Interviewer: How does a nanobody grip a site where bulky aromatic rings, which favor cover from water, lie among charged side chains, which favor staying wet? That is the problem posed by this thioredoxin family protein from Chitinophagaceae.

The target sequence is: MKYLVLLLVICSLQARGADTTKLYNPYANAEKDLAALMIRAKAERKHVLVQIGGNWCVWCYKFNAMLQTDSTLKRMLEGSYILYHLNYSKENRNEAMLSRIGFPQRFGFPVLVVLDSAGNRLHTQDNTLLQKGNGYDFEKVKSFLYNWSPVALQACNYKES

The starting nanobody is: QVQLVESGGGLVQAGGSLRLSCAASGLTFSDYVTGWFRQAPGKEREFVAAIFYDGSTDYADSVKGRFTISRDNSKNTQYLQMNSLKPEDTAVYYCAAGRHGDPWEPPGYHYWGQGTQVTVSS

Predicted complex (target, then binder):
């Protein structure tokens, strides 16, 4: 009975509230996760889009929601990228991984890092430059997804004059 | 113009309670991480409590179990209920709102109130 009441107080308050889907996992092993995603990205000829932030972060959820709910942006994202949510929080700031990918936290959160399938850092995007009002600018986000896609970086697209 | 206005501070005896309020204008609290910080004389400003996007809260270890942060988005106001107050809780308490920074550290917050004094006598 005590264990049931304790579980209900902790679990049911978290499970029954508003959207309680956790976007980030503070206890994930980011190095292992990204290594697995690089293998998949190579097989699928995609880049890895790393969104750095936390479950505390209002604007991280706004950005993710736009990518997941707009049909055009979702198609572009899934066609060219594997999205990974890299945690930054009191429990785990992922300092070693952030150092390896160039200290993107200096831009605040969320911040976006584009990695190719070999793990090379192609771009760090200041997320505030994609914002408009209390949300995100559709055309700027769309352009960002195209400009850092594998197809946009193919040299053969730029050899004709 | 953004303003954060704290109220509810004052003098209270040890073991007593106070409720701080912070009303915001020029921004919408639900678009921010919001929290409370405090600064005692001769000390650095320190984290007290915050409310996060996922509805969760966090507290400094020194106030856990005694303080409760809450927010009423319809009134654009956050609160700090302070129970079982101790003399070491004596400080100026600041309301803060942040958008893109680390919510456990003062530099993570962009907007600050002017502060309200809380004095706990023994």

Designer: Every structure and effect on binding here comes from computation, with no experiment behind it. Numbering is sequential along each chain, not by an antibody scheme. The binder's three loops, CDR1 to CDR3, face target loops bearing Trp56, Tyr88 and Phe109, and a helix bearing Trp59 and Lys62.

Interviewer: The starting design is our running best. What happens with D31K and P103F?

Designer: Computed binding goes down sharply. Originally, Asp31 in CDR1 makes a backbone hydrogen bond to the target's Trp59 and a salt bridge to its Lys62, while Pro103 in CDR3 rests on its Trp56. The mutant has no reliable placement, so like-charge repulsion and crowding by phenylalanine are only possibilities.

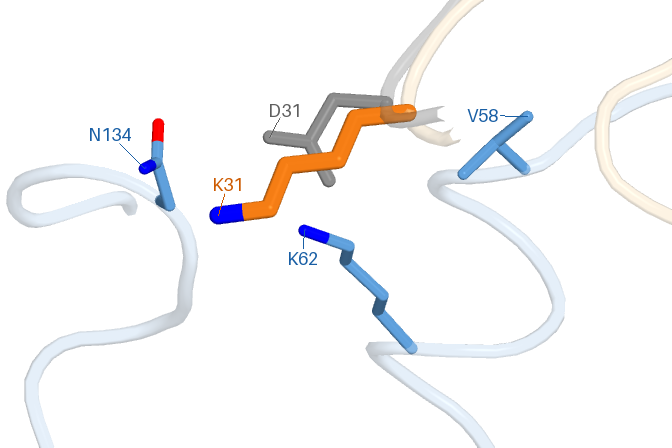
D31K, overlaid on the earlier pose, near target Val58, Lys62 and Asn134, with the old side chain gray, the new one orange and target residues blue. Dashes in these pictures mark polar contacts in a single prediction; a bond that most other predictions lack is treated as absent in the text.

Interviewer: What about S30A with D102N?

Designer: It is a poorer predicted binder. Position 30 in CDR1 only grazes the target's Val58 either way. Asp102 in CDR3 packs against and hydrogen bonds to the target's Tyr88, and forms a salt bridge with its Arg93. Neutral asparagine hardly touches either, making the lost charge the likelier cause.

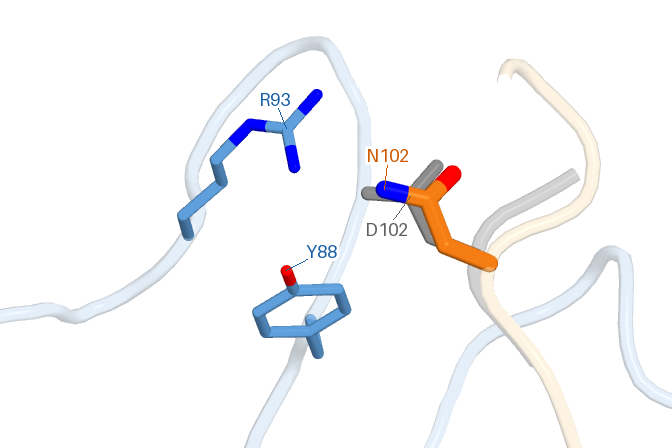
D102N beside target Tyr88 and Arg93.

Interviewer: And Y53F with H100G?

Designer: That mutant comes out far behind in the prediction. In CDR2, Phe53 still lies against the target's Val58 and Tyr61, but loses tyrosine's Cys57 contact and backbone hydrogen bond to Trp56. In CDR3, Gly100 keeps the backbone pairing with the target's Phe109, but lacks histidine's second bond there and its packing on Trp59 and Thr128. The binder's Asp31 also loses its backbone bond, so the damage seems widespread.

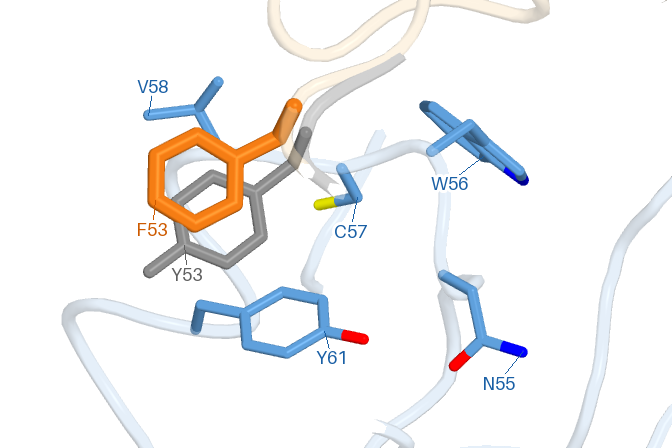
Y53F among target Trp56, Cys57, Val58 and Tyr61.

Interviewer: How do P107D and H110D fare?

Designer: Predicted affinity increases, and this becomes the running best. Neither CDR3 position touches the target consistently, before or after, so contacts offer no explanation. The added negative charge might suit the site's lysines and arginine from a distance, or the loop might settle differently.

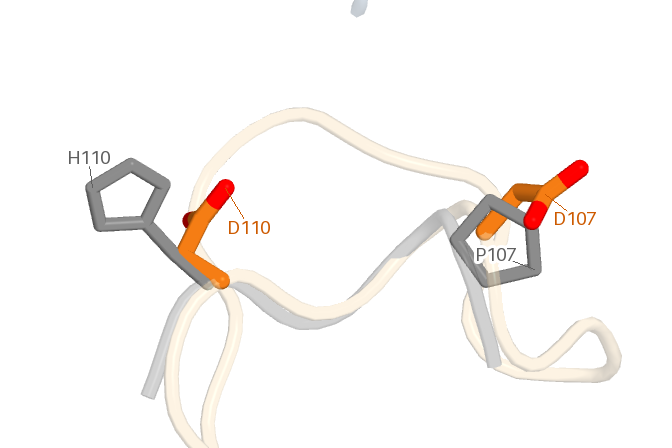
P107D and H110D, with no target residue close enough to draw.

Interviewer: With both aspartates carried forward, what do Y32R and F52Y do?

Designer: They make a much poorer predicted binder. Position 32 in CDR1 brushes the target's Val58 with either residue, and position 52 in CDR2 stays against its Trp56. The binder's Asp58 gains packing on the target's Lys90, while its Asp31 loses the backbone bond to target Trp59. Perhaps CDR1 shifts, though these small changes hardly explain so large a drop.

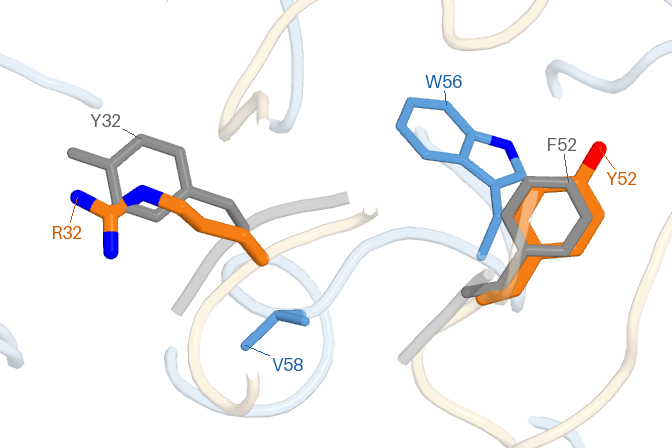
F52Y and Y32R with target Trp56 and Val58.

Interviewer: Suppose we take Y32W with P103N?

Designer: Predicted affinity decreases steeply, and the model cannot settle on a complex. Tryptophan adds bulk where the binder's Tyr32 scarcely meets the target. Asparagine replaces the rigid, nonpolar ring that the binder's Pro103 sets against target Trp56. Either could be responsible.

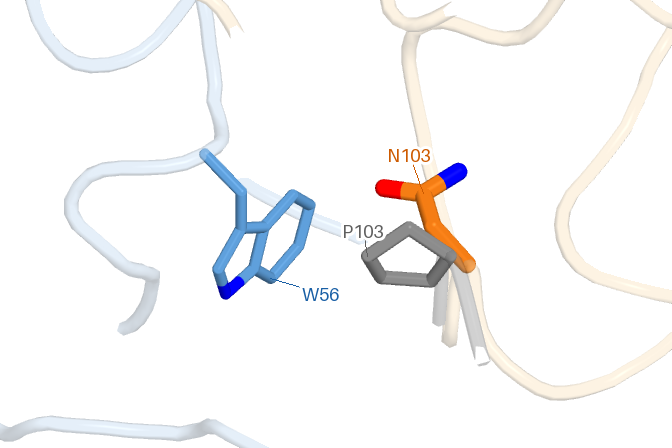
P103N next to target Trp56.

Interviewer: What does G98S do alone?

Designer: The mutant comes out ahead in the prediction and takes over as the running best. Neither residue at this CDR3 position has a lasting target contact. Serine allows fewer backbone conformations than glycine, so it may steady the loop, but that is an inference.

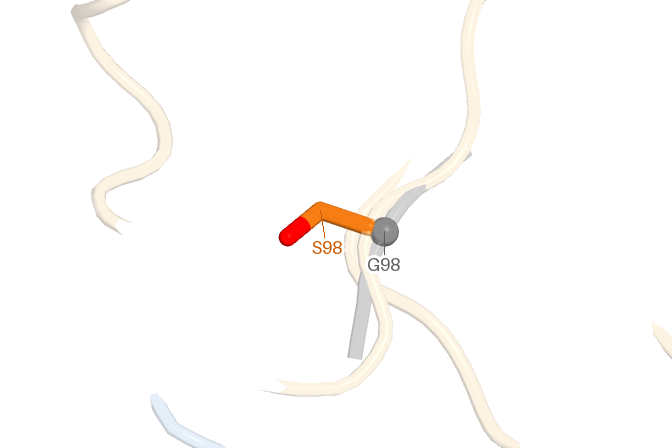
G98S, with no target residue near enough to show.

Interviewer: Keeping Ser98, what follows from D31I and V33I?

Designer: Computed binding goes down a long way. The binder's Ile31 lies against the target's Asn134, without aspartate's bonds to Trp59 and Lys62. Ile33, also in CDR1, touches the target's Trp56 as valine does. Losing the polar contacts is a plausible cause, although extra bulk at 33 may contribute.

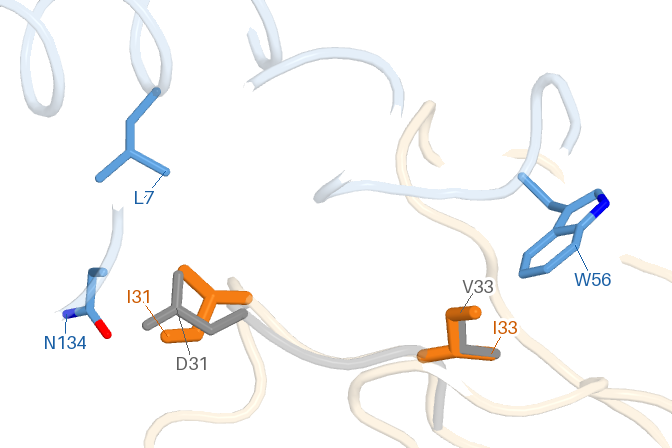
D31I and V33I, with the old binder overlaid on the new pose, near target Leu7, Trp56 and Asn134.

Interviewer: And V33A with D107S?

Designer: This pair falls behind in the prediction. The binder's Ala33 no longer holds contact with the target's Trp56, presumably being too short. Position 107 stays clear of the target, but serine removes a charge introduced in an earlier gain, so I cannot blame alanine alone.

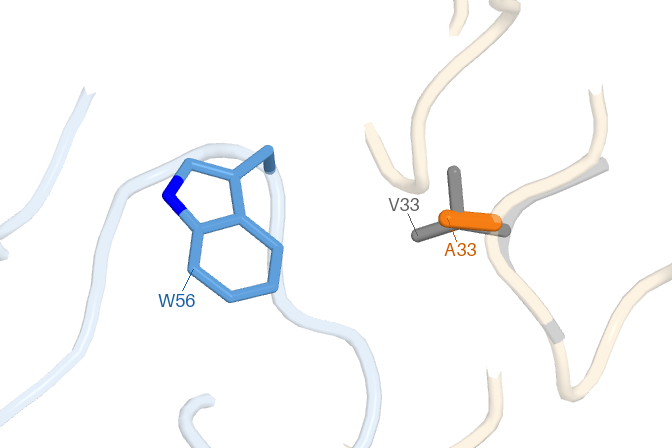
V33A facing target Trp56.

Interviewer: What comes of G101L and W104H in CDR3?

Designer: A far poorer predicted binder, with no trustworthy docked arrangement. In the running best, Trp104 spans the target's Trp56, Ser89 and Lys90, a surface that the smaller, more polar histidine may cover badly. The binder's Gly101 skims target Trp56 and Phe109, where leucine may not fit.

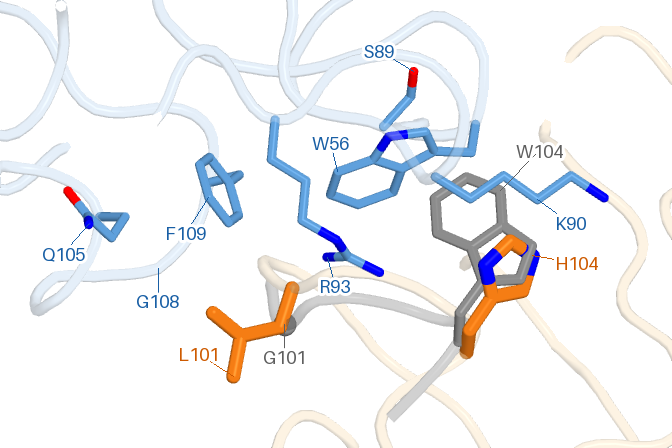
W104H and G101L amid target Trp56, Ser89, Lys90 and Phe109.

Interviewer: How about D54G with R99K?

Designer: Computed binding goes up, giving a new running best. Asp54 in CDR2 has a salt bridge to the target's Lys22 in the starting design, but no stable contact by this stage, and glycine makes none either. In CDR3, Lys99 lies against the target's Trp59 just as arginine does. The contacts leave the gain unexplained, and both mutations carry forward.

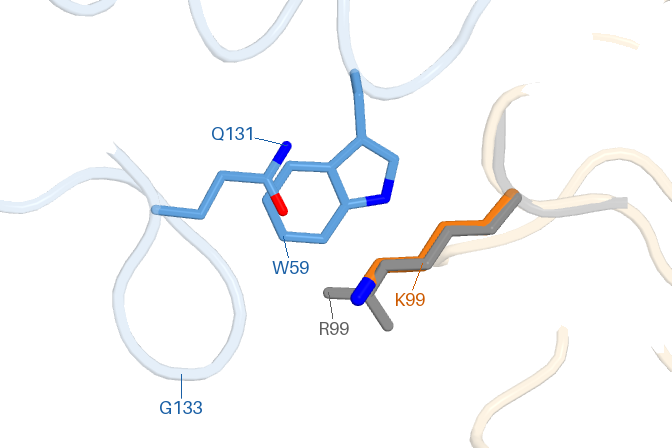
R99K near target Trp59, Gln131 and Gly133.

Interviewer: What is the effect of V33T?

Designer: Predicted affinity is essentially unchanged, so the running best stands. The binder's Thr33 touches the target's Trp56 only lightly. Threonine has valine's branched shape with a hydroxyl replacing one methyl, which suggests that shape matters more here than close nonpolar contact.

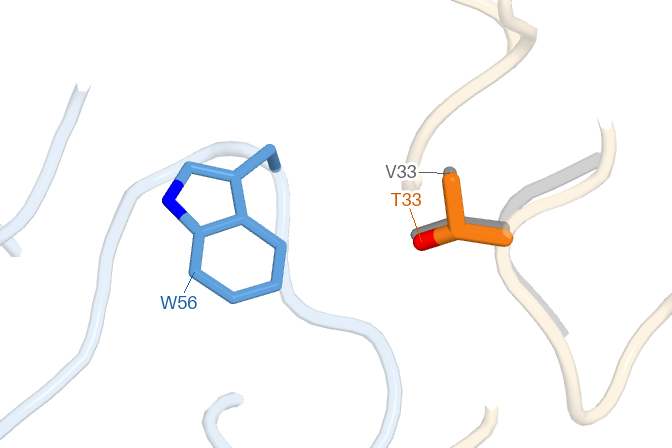
V33T alongside target Trp56.

Interviewer: And V33P?

Designer: Predicted affinity decreases. Proline still meets the target's Trp56, and the binder's Tyr32 and Tyr53 gain packing on target Trp59 and Trp56, respectively. However, the binder's Lys99 and His100 both leave Trp59, and His100 loses one hydrogen bond to target Phe109. Proline's constrained backbone may disturb how the loops sit together.

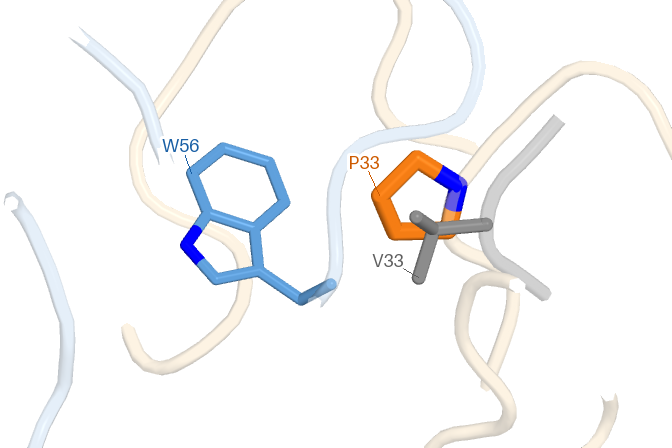
V33P against target Trp56.

Interviewer: Where does F52P with P103F land?

Designer: Far behind in the prediction. Both new binder residues still contact the target's Trp56, and the binder's Lys99 gains a hydrogen bond to target Gln131. But the binder's Asp102 loses its salt bridge to target Arg93. Exchanging the two rings may displace CDR3, even though the tryptophan stays in contact.

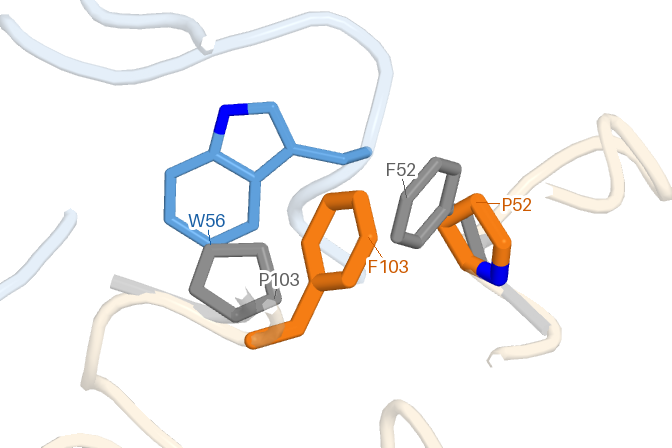
F52P and P103F around target Trp56.

Interviewer: What about S30D and Y32T in CDR1?

Designer: Computed binding stays about level, and the mutations are not kept. Both positions remain at the fringe of the target's Val58, while the binder's Lys99 loses its packing on target Trp59. Apparently neither that contact nor a ring at 32 is essential in this combination.

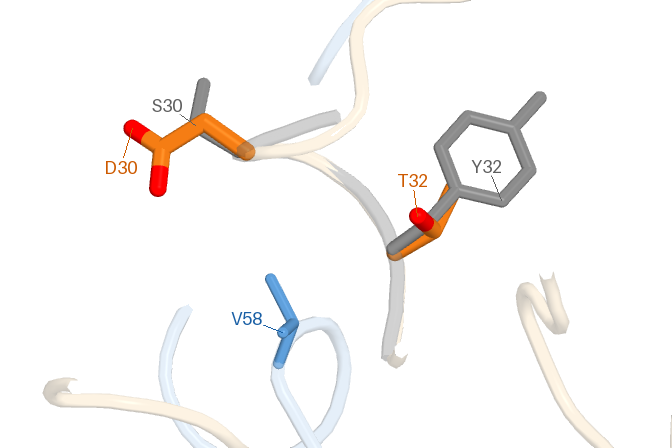
S30D and Y32T near target Val58.

Interviewer: And D31N with K99R?

Designer: The prediction is roughly a tie, leaving the running best in place. The binder's Asn31 keeps the backbone bond to target Trp59, trades the Lys62 salt bridge for a hydrogen bond, and adds packing and a hydrogen bond at Asn134. The binder's Arg99 stays on Trp59 and bonds to target Gln131. These neutral bonds may make up for the lost charge pairing.

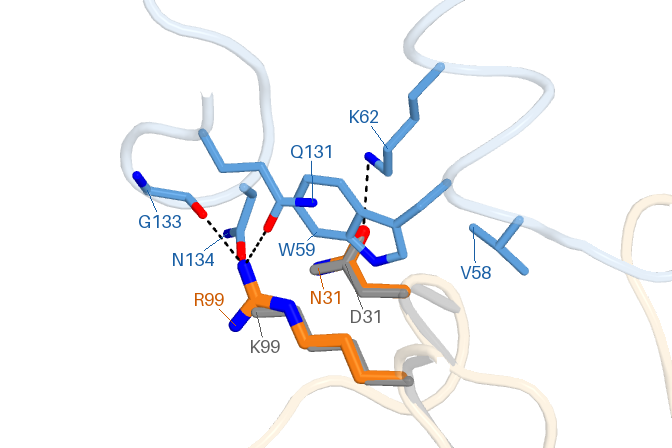
D31N and K99R with target Trp59, Lys62, Gln131 and Asn134.

Interviewer: What happens with Y53P and D102G?

Designer: Predicted affinity decreases greatly, and no dependable pose emerges. Proline lacks both the backbone NH and the aromatic ring of the binder's Tyr53, which bonds to target Trp56 and packs against Val58 and Tyr61. Glycine removes the binder side chain that engages target Tyr88 and Arg93. Either loss could be costly.

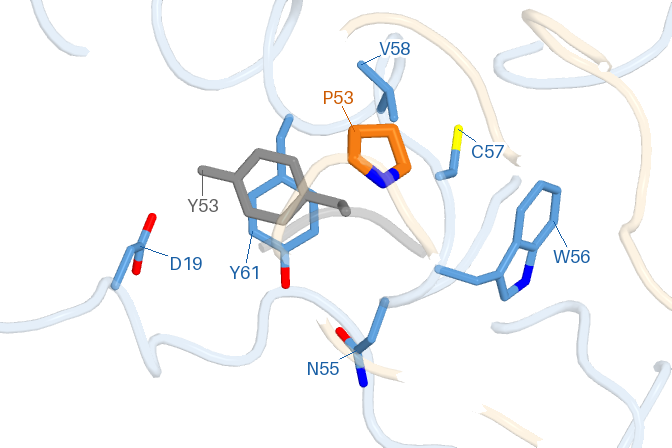
Y53P, overlaid on the earlier pose, near target Trp56, Cys57, Val58 and Tyr61.

Interviewer: Which design is best overall?

Designer: The one carrying D54G, G98S, R99K, P107D and H110D. It is a far better predicted binder than the start, with a confidently modelled interface.

Its sequence is: QVQLVESGGGLVQAGGSLRLSCAASGLTFSDYVTGWFRQAPGKEREFVAAIFYGGSTDYADSVKGRFTISRDNSKNTQYLQMNSLKPEDTAVYYCAASKHGDPWEPDGYDYWGQGTQVTVSS

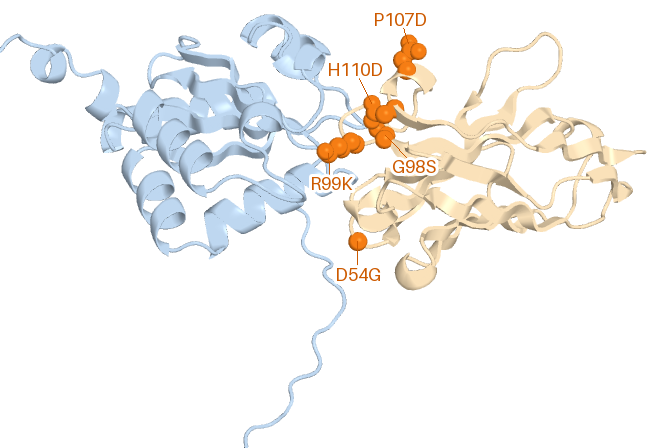
The final complex, with the target pale blue, the binder pale orange and side chains that differ from the start as orange spheres.

Interviewer: So what does this target want from a binder?

Designer: The predictions favor surrounding the target's Trp56 with the binder's Val33, Phe52, Pro103 and Trp104: a small branched side chain, for which threonine also serves, two aromatics and a compact ring. They favor the binder's Tyr53 against target Val58 and Tyr61, and its His100 against target Trp59, Thr128 and the Phe109 backbone.

Around that core, the binder's Asp102 pairs with target Arg93 and Tyr88, and its Asp58, never varied, with target Lys90. Binder position 31 appears to need a hydrogen-bond acceptor for target Lys62, either aspartate or, alongside Arg99, asparagine. Lysine and arginine at binder position 99 can both lie on target Trp59.

The predictions disfavor proline at binder position 33. They also argue against lysine or isoleucine at 31, removing the charge at 102, and replacing the rings at 52, 53, 100, 103 or 104, though that evidence comes from paired mutations. What they favor is preserving this core and adjusting nearby positions, since four of the five retained mutations make no steady contact with the target.